Client: The target is a phage tail assembly protein from Bacillaceae, possibly just one domain of it: MIEVKLTKPIEIDGKKIEVIKLDLEGLTGADILEVERELRANRTQFNILSQETQLAIAARASGIIADELQKLHWSDFLDVTAQVQLFLLGMESEEQETSEKQQ

The starting nanobody is: QVKLEESGGGLVQAGGSLRLSCAASGRTFDILIVGWFRQTPGKERELVAAIVVGNGITHYADSVKGRFTISRDNAKSTVYLQMNSLKPEDTAVYYCAASTIYGESLYWGPGTQVTVSS

Co-folded model of the target and the binder:
């Protein structure tokens, strides 16, 4: 569970949100396929370096819809999407490294 | 728009230390994440360590946790990788890479060789 503390808390449905909790390790292939479907609907492509992809993944990992996450202050938004990007870059490398070491 | 240049590589004996530097130039304010990758012949590049430039949050590959430390000097637009307790399996070409707020692709440095002898 990755936690991003907000510098400027937001309010969602009358509740003050001070921390975004991202369960990135809990995401499934179904989550990724849904992200891909959402991106196609917006005429964009899945790209782990793009903020739109990272936002869609963050929404699924946090349970907060993308429209609400877009209300974050710009610096908090970048912190959230950068965490997703960092995780995706690290997961790709860790999978390859683990396979090689096991053999 | 962004150019990266690594320095600090070389030959070191096992158990030794090196510090790599990644100096960024050009539109450095656009940089989000700087990462160090390494590559041995015949294998794909692997992420070793990364840092979010704006807030200092870091990530490390399991194989280097506790031995390597990534840090930043935003005033110099430079990111460092301190590599301690080096092992022969750390031998590789080390590349720094940067992502930007525009998100299209990574910017890569030319790489620096690190060789750890037993």

Consultant: Every structure and every effect on binding here is a model's prediction, with no experiment behind it.

Client: Numbering each chain sequentially, the first round is I57T in the nanobody's CDR2. What happens?

Consultant: The swap is predicted to be harmless, with no real gain. Ile57 rests against the target's Gln83, which the smaller threonine only grazes. Elsewhere, framework Lys43 stops nestling against the target's Glu100. Neither contact seems to matter much, and the parent sequence keeps its isoleucine.

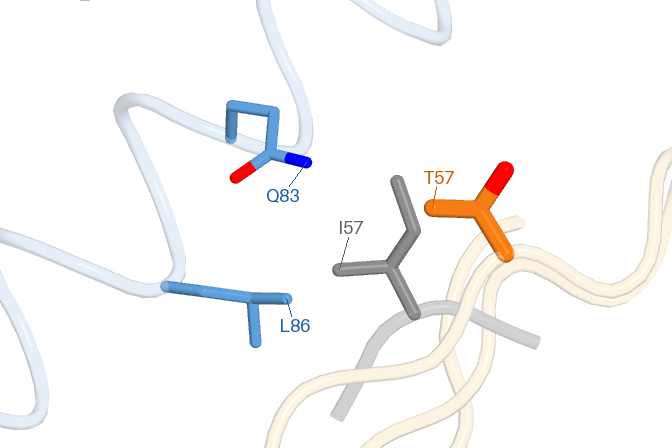
I57T beside the target's Gln83 and Leu86, with the old side chain gray, the new one orange and target residues blue. The close-ups each come from a single predicted structure, whose polar contacts are dashed; only those that persist from model to model count as bonds in the text.

Client: What about Y102F, in CDR3?

Consultant: The modelled interaction gets stronger, and this becomes the parent sequence. The swap removes only a hydroxyl group, and neither ring holds a steady contact with the target. The binder's Leu32 does gain a contact with the target's Ala82, so the benefit may be indirect, but the contacts leave it largely unexplained.

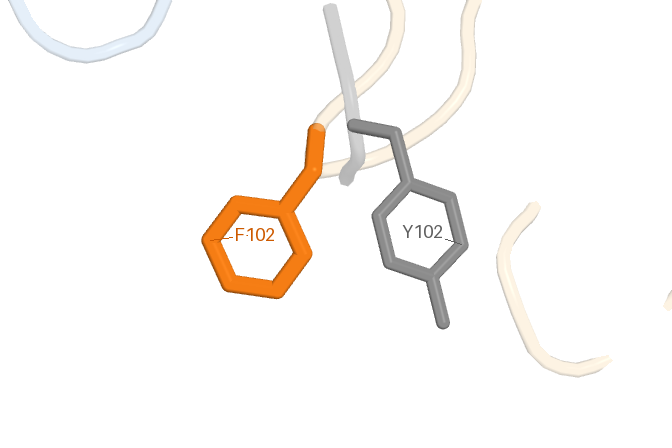
Y102F, with no target residue near enough to draw.

Client: And I101S, next door?

Consultant: That is predicted to be harmful, so Ile101 stays. Its backbone hydrogen-bonds to the target's Gln51 while its side chain lies against the target's Leu78. Serine hardly reaches either, and the binder's Glu44 and His59 also lose contacts. Serine has the same backbone atoms, so the hydrophobic side chain probably helps hold the loop where that bond can form.

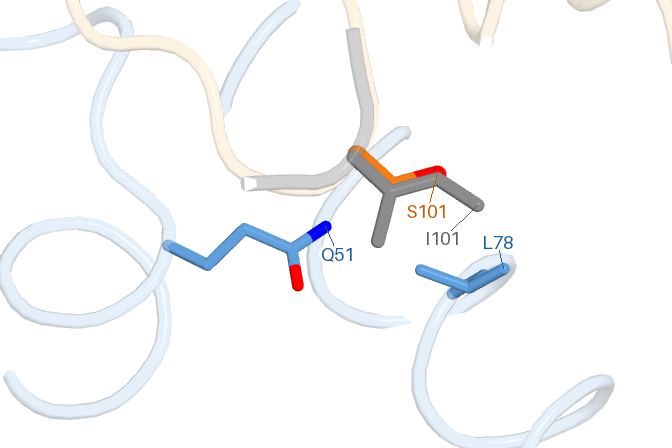
I101S with the target's Gln51 and Leu78.

Client: How does L106F fare, further along CDR3?

Consultant: The modelled interaction gets weaker, and the swap is dropped. Leu106 sits against the target's Leu49, and phenylalanine touches both that residue and Leu89. Meanwhile, framework Glu44 loses its hydrogen bond to the target's Gln96. The rigid ring may shift how the binder sits, which would explain why extra hydrophobic contact brings no benefit.

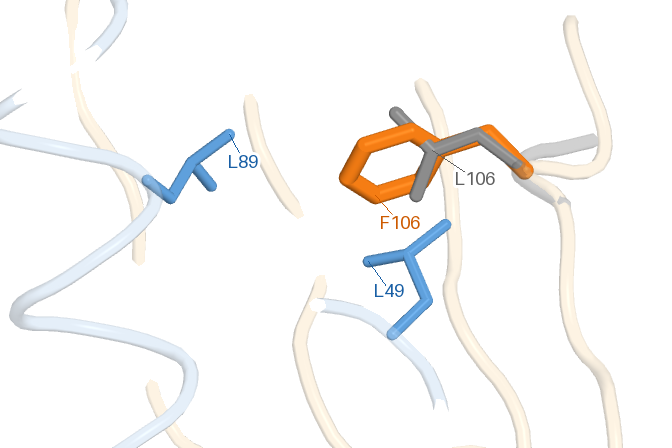
L106F with the target's Leu49 and Leu89.

Client: What does S99R do, also in CDR3?

Consultant: It is predicted to be very harmful. Ser99 makes a hydrogen bond to the target's Gln85, whereas with arginine the model cannot place the binder with any confidence. I infer that a long, charged side chain does not fit where the little hydroxyl does. The serine stays.

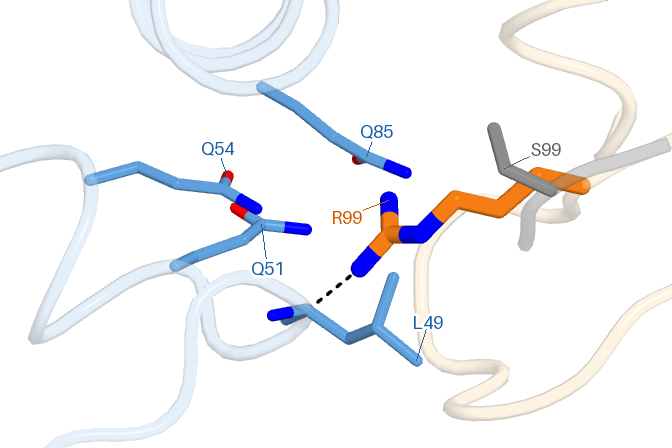
S99R with the target's Leu49, Gln51, Gln54 and Gln85.

Client: Over in CDR1, what comes of I33H?

Consultant: The modelled interaction gets much weaker, and the parent sequence is unchanged. Ile33 lies against Gln85 and Leu86 on a target helix. The histidine variant has no reliable docked arrangement, so its contacts cannot be read. A flat, polar ring is probably a poor substitute for branched hydrocarbon next to that leucine.

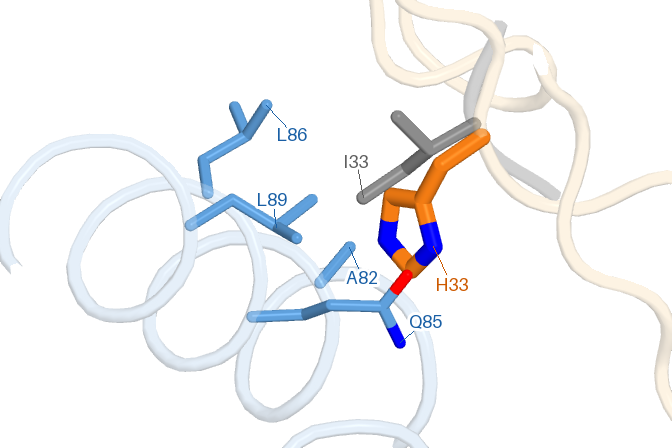
I33H, laid onto the earlier design's pose, with the target's Ala82, Gln85, Leu86 and Leu89.

Client: The next round is G54R, in CDR2. How does it go?

Consultant: This swap is predicted to be helpful and joins the parent sequence. Glycine has no side chain and no lasting contact here. Arginine stretches along the target's Ser75 and Leu78 and forms a salt bridge with its Asp79. That chemistry plausibly suits the site twice over: the hydrocarbon stem covers the helix surface, and the positive tip meets a negative charge.

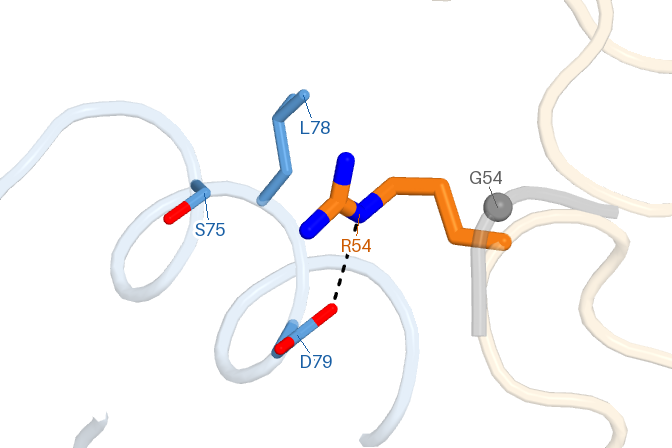
G54R with the target's Ser75, Leu78 and Asp79.

Client: What if I57T is tried on this new parent sequence?

Consultant: The modelled interaction is essentially unchanged. This time threonine hydrogen-bonds to the target's Gln83, replacing isoleucine's nonpolar contact with the same residue. A hydrogen bond has to pay for the water it displaces, which may be why the trade is even. Ile57 is retained.

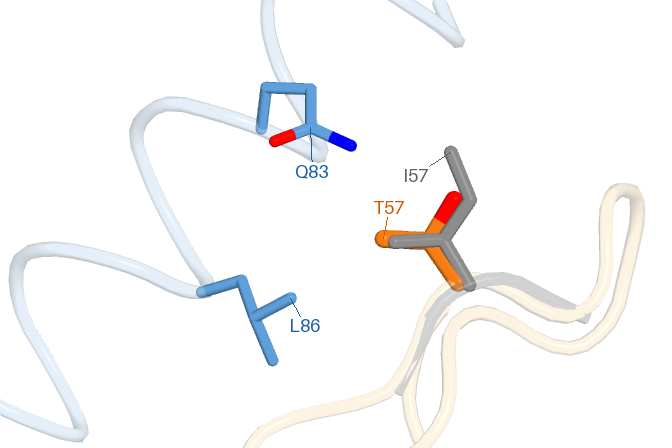
I57T in the Arg54 design, with the target's Gln83 and Leu86.

Client: And E104S, in CDR3?

Consultant: Harmless is the prediction, though it offers no advantage and is not carried forward. Glutamate and serine both hydrogen-bond to the target's Asn47 through the binder's backbone. That bond does not need a particular side chain, so the negative charge appears dispensable.

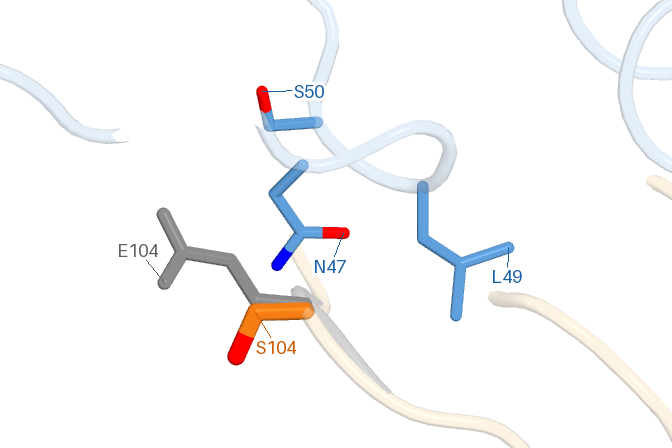
E104S with the target's Asn47, Leu49 and Ser50.

Client: What happens with I33Y?

Consultant: Tyrosine is predicted to be severely harmful. In the current parent sequence, Ile33 fits against the target's Gln85, Leu86 and Leu89, but the variant yields no trustworthy complex. Tyrosine and histidine both bring a ring and a polar group, so either shape or polarity could be responsible. Isoleucine remains.

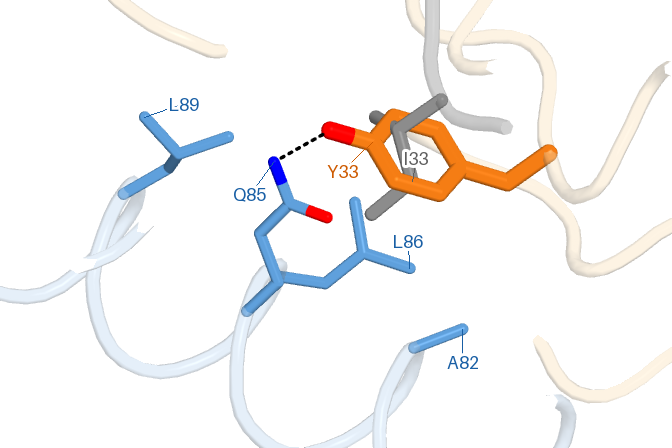
I33Y with the target's Ala82, Gln85, Leu86 and Leu89.

Client: How about S99K?

Consultant: The modelled interaction gets far weaker, so lysine is not kept. Serine's hydrogen bond to the target's Gln85 gives way to one with the backbone of the target's Leu49, and lysine presses against both residues. The binder's Ile33 and Asn55 gain contacts, while its His59 loses touch with the target's Gly90. Those contacts alone do not account for so large a drop. Confining a long, charged side chain without an acidic partner may cost more than they return.

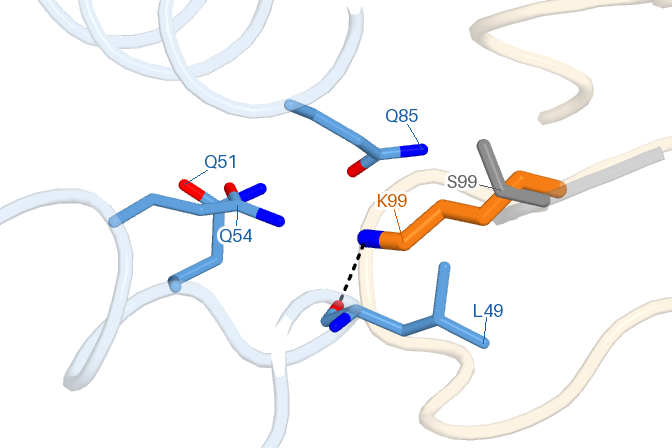
S99K with the target's Leu49, Gln51, Gln54 and Gln85.

Client: What is the outcome for A50R, in CDR2?

Consultant: It is predicted to be highly harmful, and alanine stays. The binder's Ala50 only brushes the target's Leu86, and with arginine no dependable binding arrangement emerges. A residue with little contact need not have spare room around it. Here arginine probably forces bulk and charge against a hydrophobic stretch of helix.

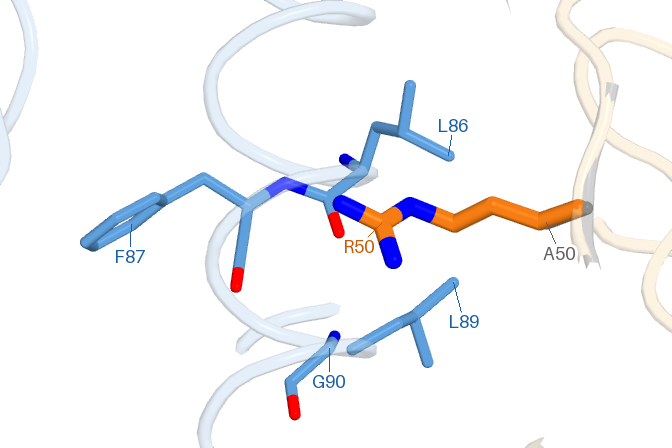
A50R, laid onto the earlier design's pose, with the target's Leu86, Phe87, Leu89 and Gly90.

Client: Back in CDR1, what does L32N do?

Consultant: The modelled interaction gets stronger, and Asn32 enters the parent sequence. Leucine leans on the target's Ala82, whereas asparagine hydrogen-bonds to the target's Gln85. Amide side chains pair well because each can both donate and accept hydrogen bonds. The binder's Asn55 also gains a hydrogen bond to the target's Asp79, and its Phe102 now meets the target's Gln51. The benefit may therefore come partly from all three CDRs settling more closely.

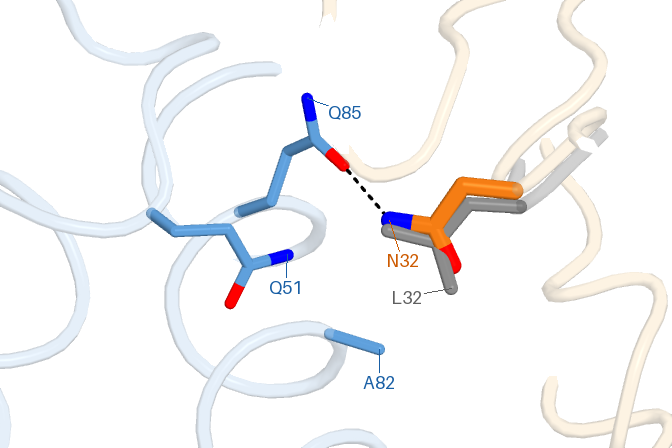
L32N with the target's Gln51, Ala82 and Gln85.

Client: And E104S, now that Asn32 is in place?

Consultant: The swap is again predicted to be harmless, with nothing gained. Glu104 now also touches the target's Ser50. Serine gives that up but preserves the backbone hydrogen bond to the target's Asn47, suggesting once more that the side chain contributes little. The parent sequence keeps glutamate.

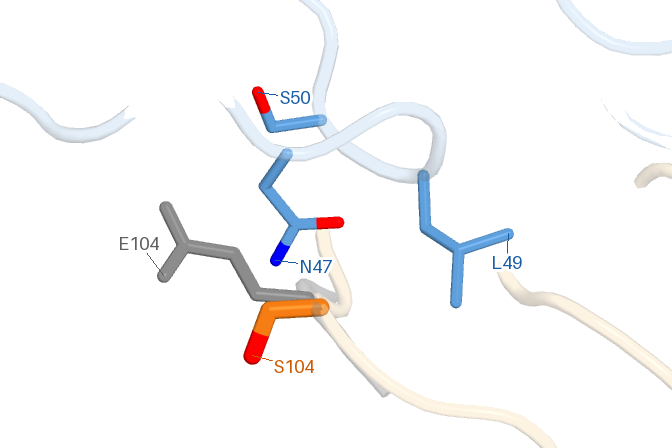
E104S in the Asn32 design, with the target's Asn47, Leu49 and Ser50.

Client: What about I33F?

Consultant: The modelled interaction is drastically weaker, and the swap is discarded. Isoleucine's fit against the target's Gln85, Leu86 and Leu89 gives way to a complex the model cannot settle on. Phenylalanine is nonpolar, so polarity alone cannot explain the results at this position. All three replacements carry rings, which points to a space shaped for a compact, branched side chain.

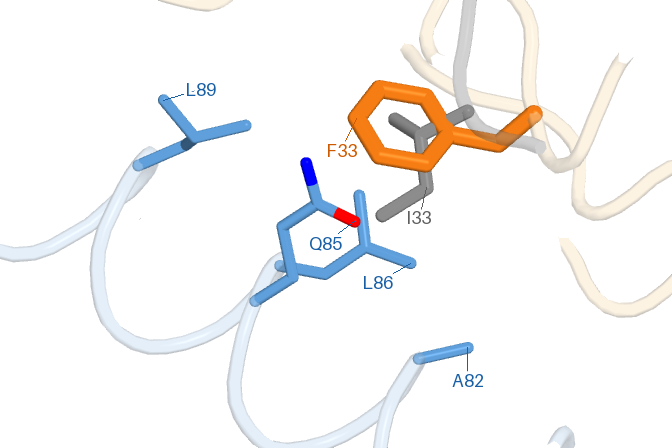
I33F with the target's Ala82, Gln85, Leu86 and Leu89.

Client: How does S99I turn out?

Consultant: Isoleucine is predicted to be very harmful here, so serine stays. It touches the target's Leu49, Gln85 and Leu89 but cannot make serine's hydrogen bond to Gln85. The binder's Asn32 loses its own bond to that glutamine, and the binder's Ile33 and Phe102 lose contact with the target's Leu89 and Gln51, respectively. Isoleucine is uncharged, so what it shares with arginine and lysine is greater bulk and no hydroxyl. The site seems to need something small that can bond to Gln85.

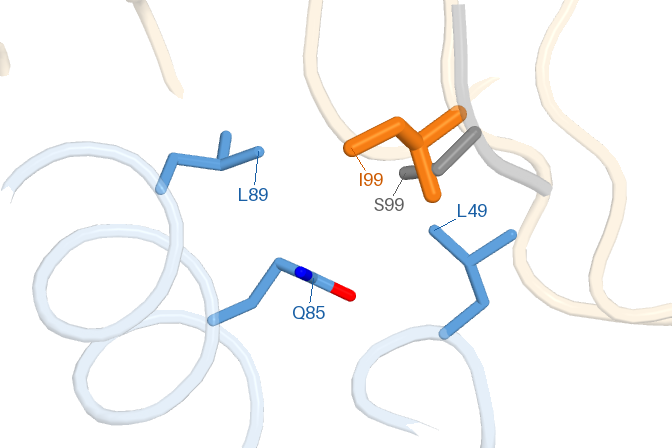
S99I with the target's Leu49, Gln85 and Leu89.

Client: What follows from F102S?

Consultant: The modelled interaction stays about level, and the parent sequence keeps phenylalanine. Phe102 lies against the target's Gln51, while serine makes no consistent contact. The ring thus appears unnecessary in this design. That fits the idea that the earlier gain from Y102F was indirect, although its cause remains unclear.

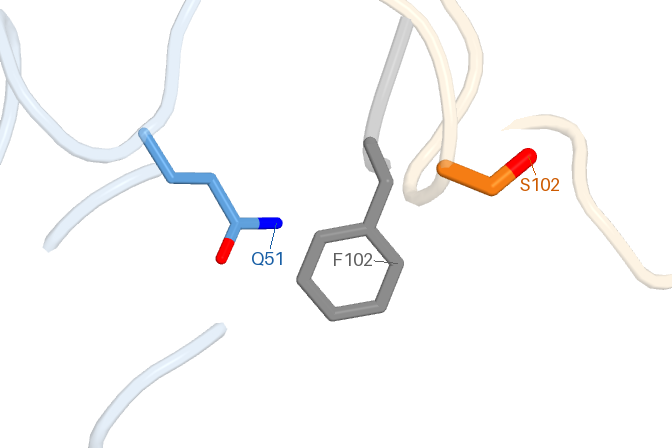
F102S with the target's Gln51.

Client: And R54G, which restores the original residue?

Consultant: The reversal is predicted to be harmful, so arginine is kept. In this parent sequence, Arg54 rests on the target's Ser75, hydrogen-bonds to that residue's backbone and forms the salt bridge with Asp79. Glycine does none of this. The binder's Asn32 also loses its bond to the target's Gln85, and its Ile33 slips from the target's Leu89, suggesting that arginine helps steady CDR1 as well.

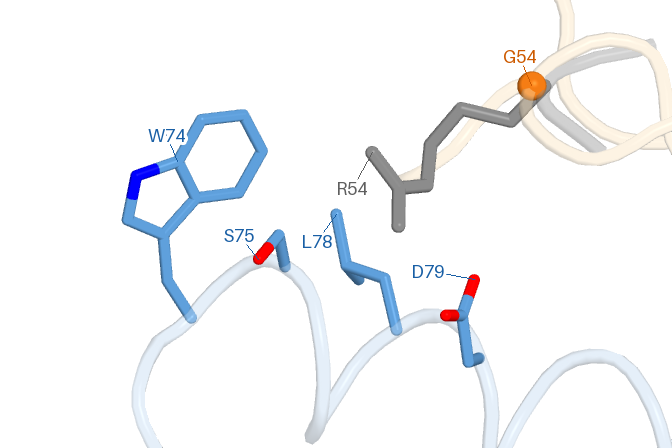
R54G with the target's Trp74, Ser75, Leu78 and Asp79.

Client: Which design comes out best overall?

Consultant: The one carrying Y102F, G54R and L32N. Its modelled interaction is far stronger than the starting nanobody's, and the predicted interface is confident, though whether it really binds is unknown.

Its sequence is: QVKLEESGGGLVQAGGSLRLSCAASGRTFDINIVGWFRQTPGKERELVAAIVVRNGITHYADSVKGRFTISRDNAKSTVYLQMNSLKPEDTAVYYCAASTIFGESLYWGPGTQVTVSS

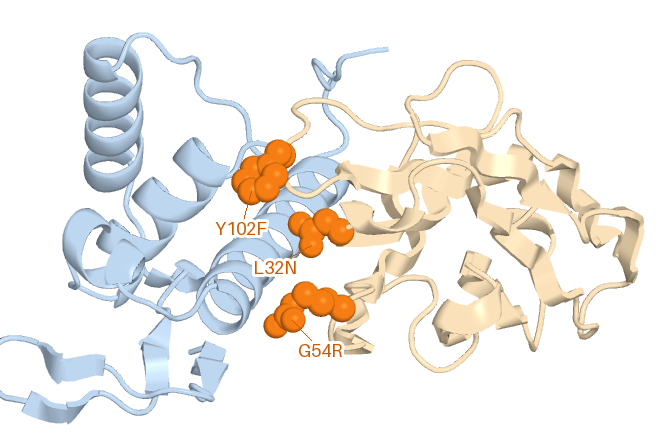
The whole final complex, with the target pale blue, the binder pale orange and the side chains that differ from the start as orange spheres.

Client: So what does this target want from a binder?

Consultant: The predictions favor a close fit along the target's helical surface from Ser75 to Gly90, with polar partners in specific places. On the binder, that means arginine at 54 for the target's Asp79, and asparagine at 32 and a small serine at 99 for the target's Gln85. They also favor branched hydrophobic side chains: Ile33 against the target's Leu86 and Leu89, Ile101 against its Leu78, and Leu106 against its Leu49. The binder's Leu47, Val52, Asn55 and His59 add contacts, but no swap tests their importance.

Binder positions 57 and 104 tolerate the small polar replacements tried, and 102 accepts serine in place of phenylalanine. The predictions argue most strongly against rings at 33, bulky side chains at 99 and arginine at 50, and also against serine at 101, phenylalanine at 106 and glycine at 54. Extra contacts seem worthwhile only when the new side chain suits the space and leaves the neighboring interactions intact.